Q: The target is a metal-dependent HD superfamily phosphohydrolase from Pteriomorphia: MDLHQRWLSTAIDVLKISGDLPQKWWGVIEGRYSEKQRHYHTLRHLEEMFQHFDKYFKKLNQPELVVLAIFFHDIIYDPKANDNEEESAEVFSQFSKEAGNLEADKTDAVMKWILQTKSHSVKENSDKDLQFFLDMDMAVLGRPSEDYKKYADQIREEYSHIPDPEYKKRRSAVLRGFCQRQRIFATDEFHEMYHDIAIQNLKTEILCLEK

The starting nanobody, numbered sequentially, is: QVQLQESGGGLVQPGGSLRLSCAASGFRIRFHTMYWVRQAPEKGLEWVSTIEPVGDGTYYKDSVKGRFTVSRDNAKNTLYLQMNSLKPEDAAQYYCAKEGTVSLHLGILYDDDDYRGQGTQVTVSS

A model of the two together, with the target as the first chain:
């Protein structure tokens, strides 16, 4: 199912949003994720997350909220800014206000989930849908090594405004932060599948950055 | 640039009330964990209350629970502490604070440090 069909099916058939609004917001989503400065944070990133979503769909309590979180979580992405998650949550809040039929507690949940992509840090007893959503976003770390290298190059391109010494230091710090965690992935499903290869990928990139 | 400016302190009798304000700029308080902390003379900083981002979950130190209420006005970007039934032990310099968050968004590290304002004095005298 392509992203456009998935969006319309969720917005119209599941969420019961009427009028021109679903197509208007598809235009917003497609336009933002097609921005020229994006190399990793594109529509392809969403497609990859939805491959995991489809695999684990039956384990989700509110899959429609996960769909919304996926579409909106990187809708604002400026590599020069430090508030992308907040601005993305605000864009989702504006969508929810225009739709008018999404309950306040569900709107708040999706906004909080988008904010959690800033740190990818969750409590053991957190919502299972949140845990799966964050793991889908982090699954890139568990790619085969050649595909992980492509992701790492795409990130370098998005931060091309940062000189190499600073990039290496700040990128290595992020990767070391994940390596020091007892668990990178919140769910057992993603942990069992990806933890070991993710650790190897992170260590390999760190070695290259710190040469 | 992050800035926090507290106001509303003053002299009050035991049992009285004050409302502290904290005007924030450089970030949106809606999306951050915010705190009230206080410091009496020759004592360390003491946590008073917390308000969570988005959904307005609130938490209080046991000794102020039921007497103090933390709230925010997202449109004015302002945090409040309503303090009722004030006691001499509540006298302190009161600060609002923003929790920092390390960003790990699978890119590079952005260090979003904790920040605390200059404070406002609350004095409770018999």
């Amino acid at each position: 199912m392509d992203l456009h069909q998935r969006w319309l099916s969720t917005a119209i058939d599941v969420l019961k949003i009427s009028g021109d609004l679903p197509q208007k917001w598809w235009g917003v989503i497609e336009g933002r994720y097609s921005e020229k400065q994006r190399h990793y944070h594109t529509l392809r990133h969403l497609e990859e997350m939805f491959q995991h979503f489809d695999k684990y769909f039956k384990k989700l309590n509110q899959p429609e909220l996960v769909v919304l979180a996926i579409f909106f979580h990187d809708i604002i992405y400026d590599p020069k800014a430090n508030d992308n998650e907040e601005e993305s949550a605000e864009v989702f809040s504006q969508f929810s206000k225009e739709a008018g039929n999404l309950e306040a507690d569900k709107t708040d949940a999706v906004m909080k989930w988008i904010l959690q992509t800033k740190s990818h840090s969750v409590k053991e007893n957190s919502d299972k849908d949140l845990q799966f959503f964050l793991d889908m976003d982090m699954a890139v770390l568990g790619r085969p090594s050649e595909d992980y290298k492509k992701y790492a190059d795409q990130i370098r391109e998005e931060y091309s405004h940062i000189p190499d010494p600073e990039y290496k230091k700040r990128r290595s710090a992020v990767l070391r932060g994940f390596c020091q965690r007892q668990r990178i992935f919140a769910t057992d499903e993603f942990h069992e599948m990806y933890h070991d290869i993710a650790i190897q990928n992170l260590k390999t990139e760190i070695l290259c950055l710190e040469k | 640039q992050v800035q926090l400016q507290e106001s509303g302190g003053g002299l009050v009798q035991p049992g009285g009330s004050l409302r502290l304000s904290c005007a924030a700029s450089g970030f949106r308080i809606r999306f951050h964990t915010m705190y009230w902390v206080r410091q009496a003379p020759e004592k360390g900083l003491e946590w008073v209350s917390t308000i969570e981002p988005v959904g307005d979950g609130t938490y209080y130190k046991d000794s102020v629970k039921g007497r103090f209420t933390v709230s925010r006005d997202n449109a004015k970007n302002t945090l409040y502490l309503q303090m009722n039934s004030l006691k001499p032990e509540d006298a302190a310099q009161y600060y609002c604070a923003k929790e920092g968050t390390v960003s790990l968004h699978l890119g590079i590290l952005y260090d979003d440090d904790d920040y605390r304002g200059q404070g406002t004095q609350v004095t409770v005298s018999s």

A: All structures and binding effects here are computed, not measured.

Q: What happens when the nanobody's arginine 30 goes to leucine, valine 54 to aspartate, serine 103 to glutamate and isoleucine 108 to glutamate?

A: The modelled interaction gets far weaker, and no reliable pose emerges. In the parent, Arg30 pairs with target Glu90, Val54 rests against target Asp108 and Met111, and Ile108 against target Tyr159 and Tyr167. Charging those hydrophobic side chains is plausibly costly, but no single mutation can be blamed.

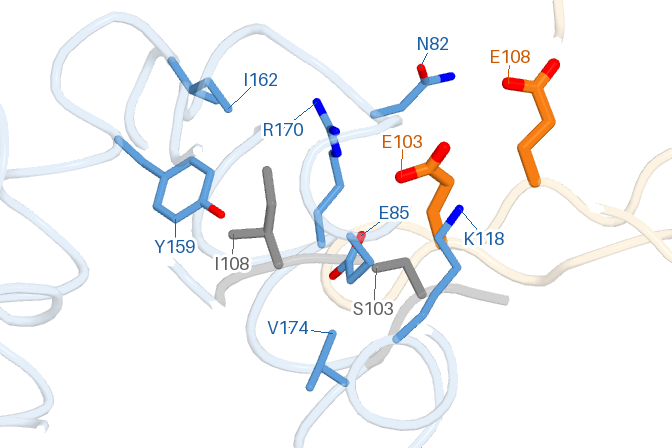
Isoleucine 108 and serine 103 to glutamate, overlaid on the parent's pose (old side chains gray, new orange), with target Lys118, Tyr159 and Arg170 in blue. Each close-up shows one of several predicted models, with close polar atoms joined by dashes; a bond that most other predictions lack is treated as absent in the text.

Q: What about arginine 28 to tyrosine, glycine 55 to tyrosine, leucine 104 to glutamine and isoleucine 108 to aspartate?

A: This mutant is expected to be a far weaker binder and cannot be placed with confidence. Losing Arg28's salt bridges to target Glu87 and Glu90 may contribute, as may turning Ile108 acidic again.

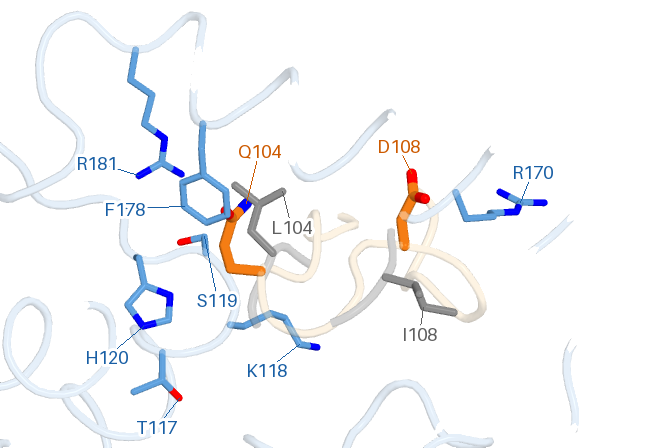
Leucine 104 to glutamine and isoleucine 108 to aspartate, with target Lys118, Arg170 and Phe178.

Q: And threonine 101 to glutamine, valine 102 to glutamate, leucine 104 to isoleucine and leucine 109 to glutamine?

A: Together they are predicted to be harmless, and the parent stays. Positions 104 and 109 keep their backbone hydrogen bonds to target Lys118 and Arg170, which may explain the tolerance for different side chains.

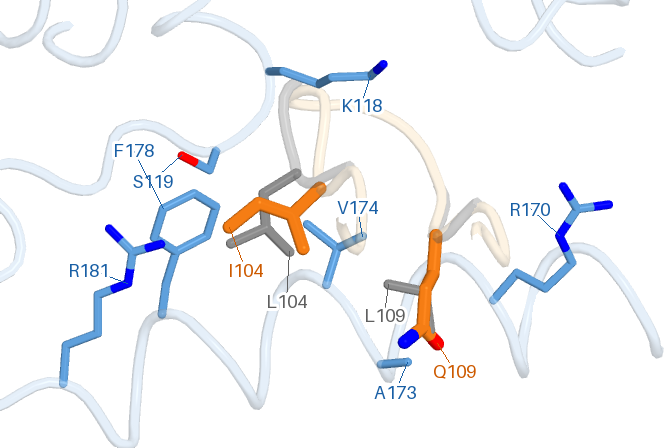
Leucine 104 to isoleucine and leucine 109 to glutamine, with target Lys118, Arg170 and Phe178.

Q: How do leucine 104 to glutamine and tyrosine 110 to arginine fare?

A: Predicted binding hardly changes, so neither is kept. Gln104 gains a hydrogen bond to target Arg181, and Arg110 a salt bridge to target Glu85. Losses elsewhere, including Arg28's bridge to target Glu90, may offset these.

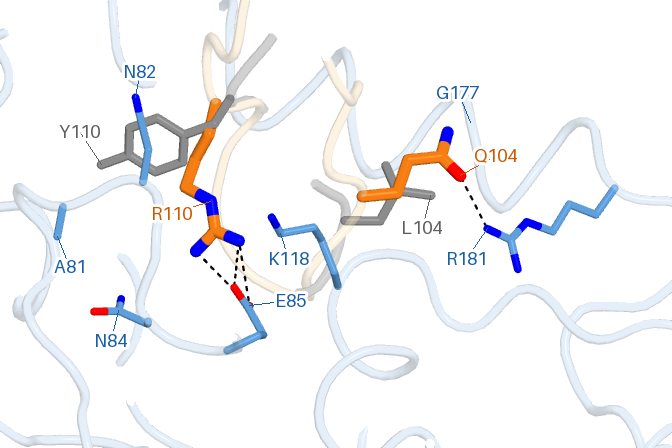
Leucine 104 to glutamine and tyrosine 110 to arginine, with target Glu85 and Arg181.

Q: Suppose arginine 28 goes to isoleucine, phenylalanine 31 to tryptophan, leucine 104 to glutamine and leucine 109 to glycine?

A: That is expected to hurt, and it leaves the pose uncertain. The parent's Phe31 fits against target Glu86, Ala89, Met111 and Leu115, where tryptophan may be too bulky. Arg28's charge and Leu109's side chain also disappear, so the cause is unresolved.

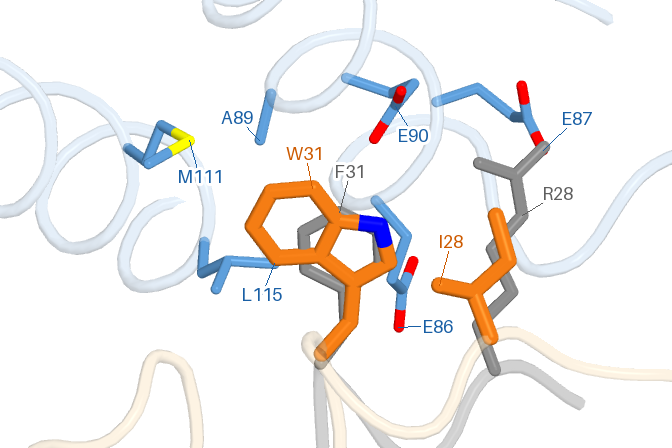
Phenylalanine 31 to tryptophan and arginine 28 to isoleucine, with target Glu87, Glu90 and Leu115.

Q: What of arginine 28 to tyrosine with serine 103 to aspartate?

A: The pair is predicted to diminish binding greatly, with no dependable pose. Tyrosine cannot replace Arg28's salt bridges. Ser103 only grazes the target, but aspartate there might be repelled by target Glu85.

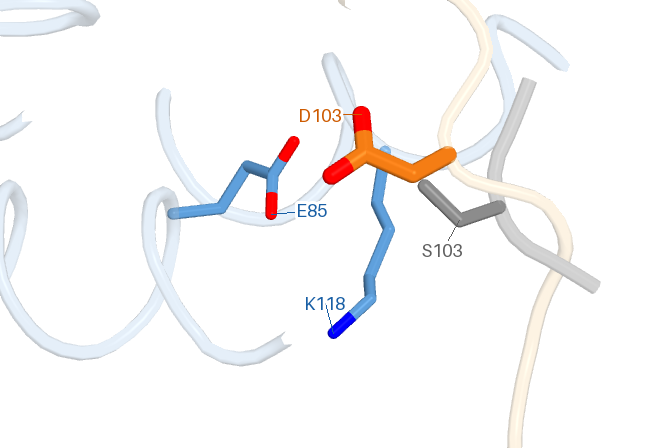
Serine 103 to aspartate, with target Glu85 and Lys118.

Q: And tyrosine 110 to glutamine alone?

A: It is predicted to be harmless, but isn't adopted. Glutamine still leans on target Asn82 and hydrogen-bonds to the target backbone at Ala81 instead of Pro79, so the aromatic ring seems dispensable.

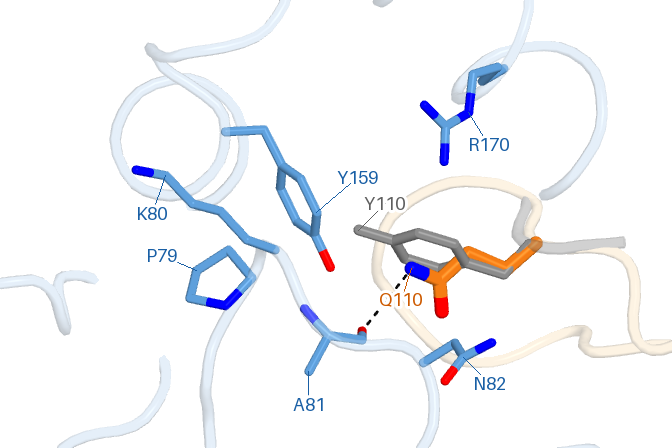
Tyrosine 110 to glutamine, with target Pro79, Ala81 and Asn82.

Q: What do leucine 104 to valine and leucine 109 to glutamate do?

A: They are predicted to boost binding, and this mutant becomes the parent. Val104 keeps its backbone bond to target Lys118 and its contact with Phe178, and adds packing against Ser119. Glu109 keeps its backbone bonds to target Arg170 but loses some packing. Valine may simply fit better, though the mutations aren't separated here.

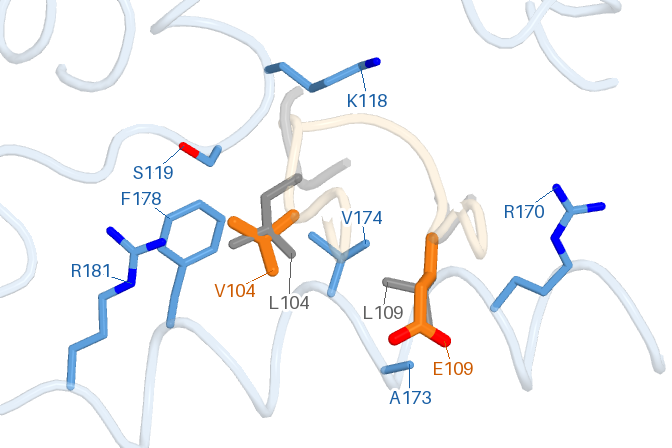
Leucine 104 to valine and leucine 109 to glutamate, with target Ser119, Arg170 and Phe178.

Q: How about arginine 30 to glutamate and histidine 32 to glutamate?

A: The modelled interaction stays about the same, and the parent stands. Arg30's salt bridge to target Glu90 and His32's hydrogen bond to target Glu86 both give way to like charges sitting close together. That looks unfavorable, so the contacts don't explain the result.

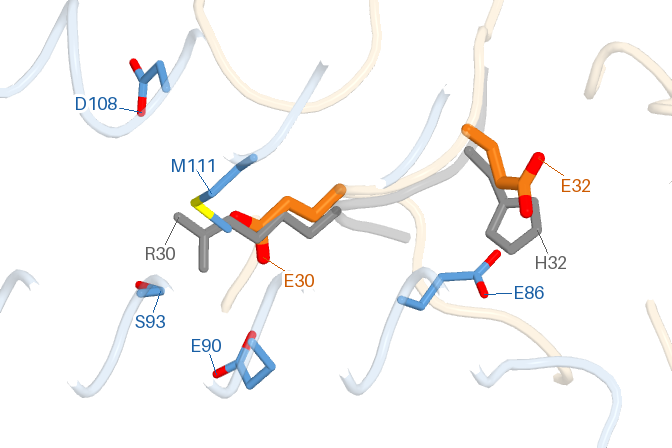
Arginine 30 and histidine 32 to glutamate, with target Glu86 and Glu90.

Q: And arginine 28 to tyrosine, arginine 30 to tyrosine, leucine 106 to tryptophan and glycine 107 to lysine?

A: These are predicted to be very harmful, and no convincing pose remains. Both arginines' salt bridges are forfeited. Tryptophan may also crowd Leu106's place against target Met138, Leu141 and Phe178, while lysine brings positive charge toward target Arg171.

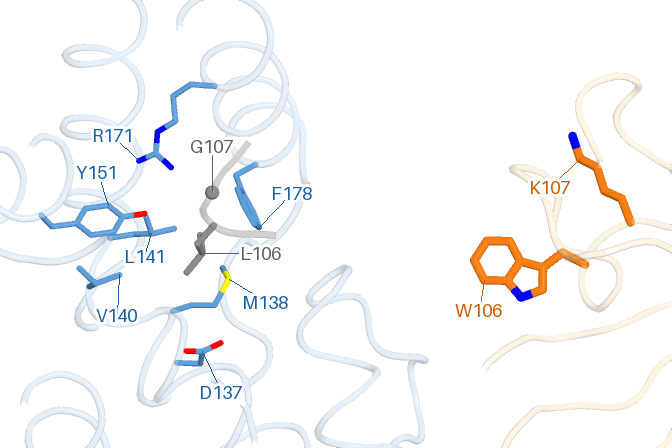
Leucine 106 to tryptophan and glycine 107 to lysine, overlaid on the parent's pose, with target Met138, Leu141 and Arg171.

Q: What follows from arginine 28 to histidine, valine 54 to tyrosine, serine 103 to tryptophan and glutamate 109 to tryptophan?

A: A much weaker binder is expected. Mostly neutral histidine is a poor substitute in Arg28's salt bridges, and the large aromatics may not fit, but without a trustworthy pose these are only inferences.

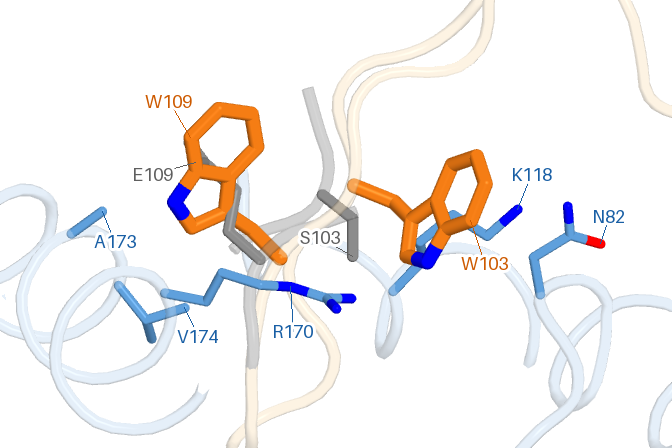
Glutamate 109 and serine 103 to tryptophan, with target Lys118, Arg170 and Val174.

Q: What about arginine 28 to lysine?

A: Predicted binding is essentially unchanged, and Arg28 stays. Lysine only brushes target Glu87 and Glu90, so the salt bridges themselves seem optional. A nearby positive charge may suffice.

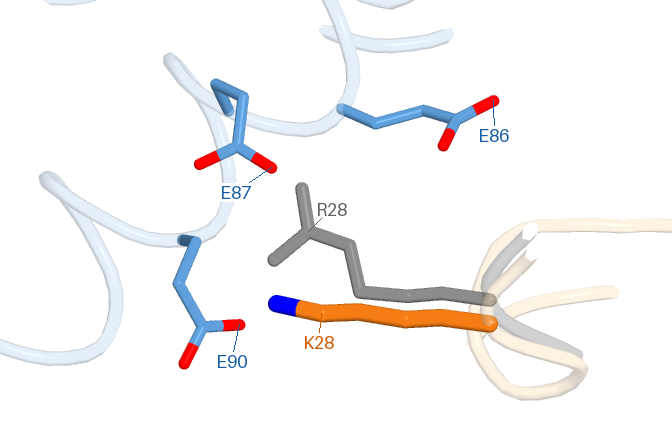
Arginine 28 to lysine, with target Glu86, Glu87 and Glu90.

Q: And glycine 55 to serine?

A: This is expected to help, and it is carried forward. Glycine scarcely reaches the target, whereas serine hydrogen-bonds to target Lys112, a likely source of the gain. Elsewhere, Arg28 adds a salt bridge to target Asp83, while Leu106 loses contacts with target Leu141 and Arg171.

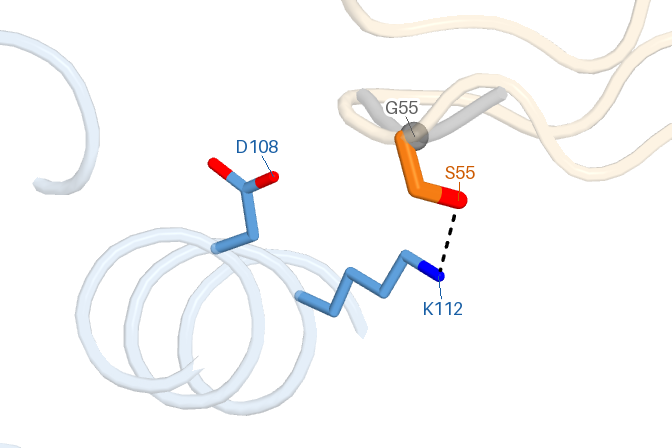
Glycine 55 to serine, with target Asp108 and Lys112.

Q: What does changing glutamate 109 back to leucine do?

A: The effect is predicted to be neutral, so the parent stays. Leucine regains packing against target Arg170 and Val174, with the same backbone bonds. This suggests that the earlier gain owes more to Val104 than to Glu109.

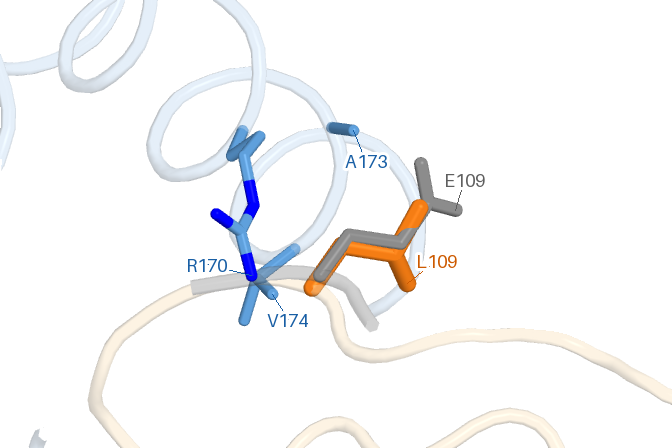
Glutamate 109 to leucine, with target Arg170, Ala173 and Val174.

Q: How about glycine 57 to isoleucine, isoleucine 108 to valine, glutamate 109 to leucine and aspartate 112 to glutamate?

A: The modelled interaction gets stronger, and all four are kept. Their own contacts explain little: Ile57 just grazes target Lys112, Val108 and Glu112 make no consistent contact, and Leu109 rests on target Arg170 without the former backbone bonds. However, Leu106 now lies against target Tyr167 and Arg170, formerly Ile108's partners, so a rearranged CDR3 loop may be responsible.

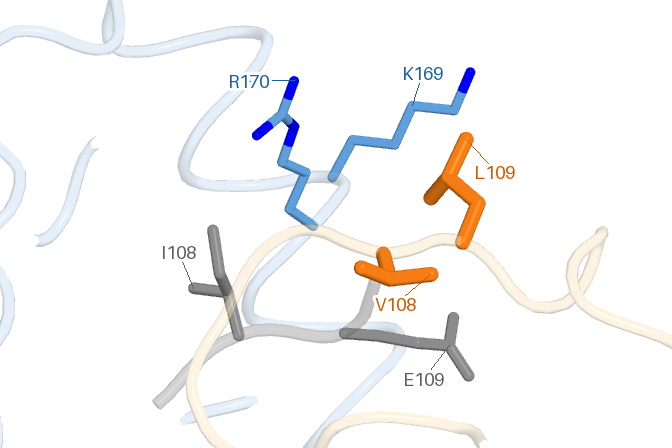
Isoleucine 108 to valine and glutamate 109 to leucine, with the parent overlaid on the new pose beside target Lys169 and Arg170.

Q: Which design comes out best?

A: That latest mutant, expected to be a far stronger binder than the start. It carries Ser55, Ile57, Val104, Val108 and Glu112: QVQLQESGGGLVQPGGSLRLSCAASGFRIRFHTMYWVRQAPEKGLEWVSTIEPVSDITYYKDSVKGRFTVSRDNAKNTLYLQMNSLKPEDAAQYYCAKEGTVSVHLGVLYDEDDYRGQGTQVTVSS

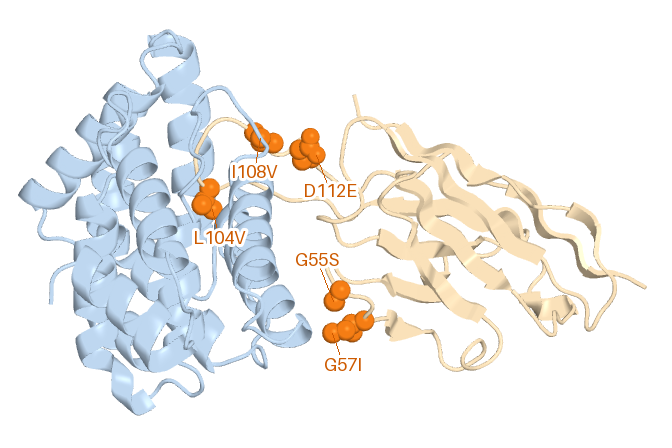
The final complex, with the target pale blue, the nanobody pale orange and side chains differing from the start as orange spheres.

Q: What does this target want from a binder?

A: In CDR1, the predictions favor a positive residue at 28 facing the target's acidic patch around Glu87, and phenylalanine at 31 against target Leu115. In CDR2, they favor compact, hydrophobic Val54 against target Met111, with Glu52 and Ser55 as polar partners for target Lys112. In CDR3, they favor Val104 bonded to the backbone of target Lys118, His105 hydrogen-bonded to target Glu85, and hydrophobic Leu106 against target Tyr159 and Tyr167. Nanobody positions 30, 32, 109 and 110 look more forgiving.

The nanobody changes to avoid are removing the charge at 28, making 108 acidic, making 54 or 103 acidic or bulky, and enlarging 31, 106 or 107. Each appears only alongside other mutations, so these warnings are tentative.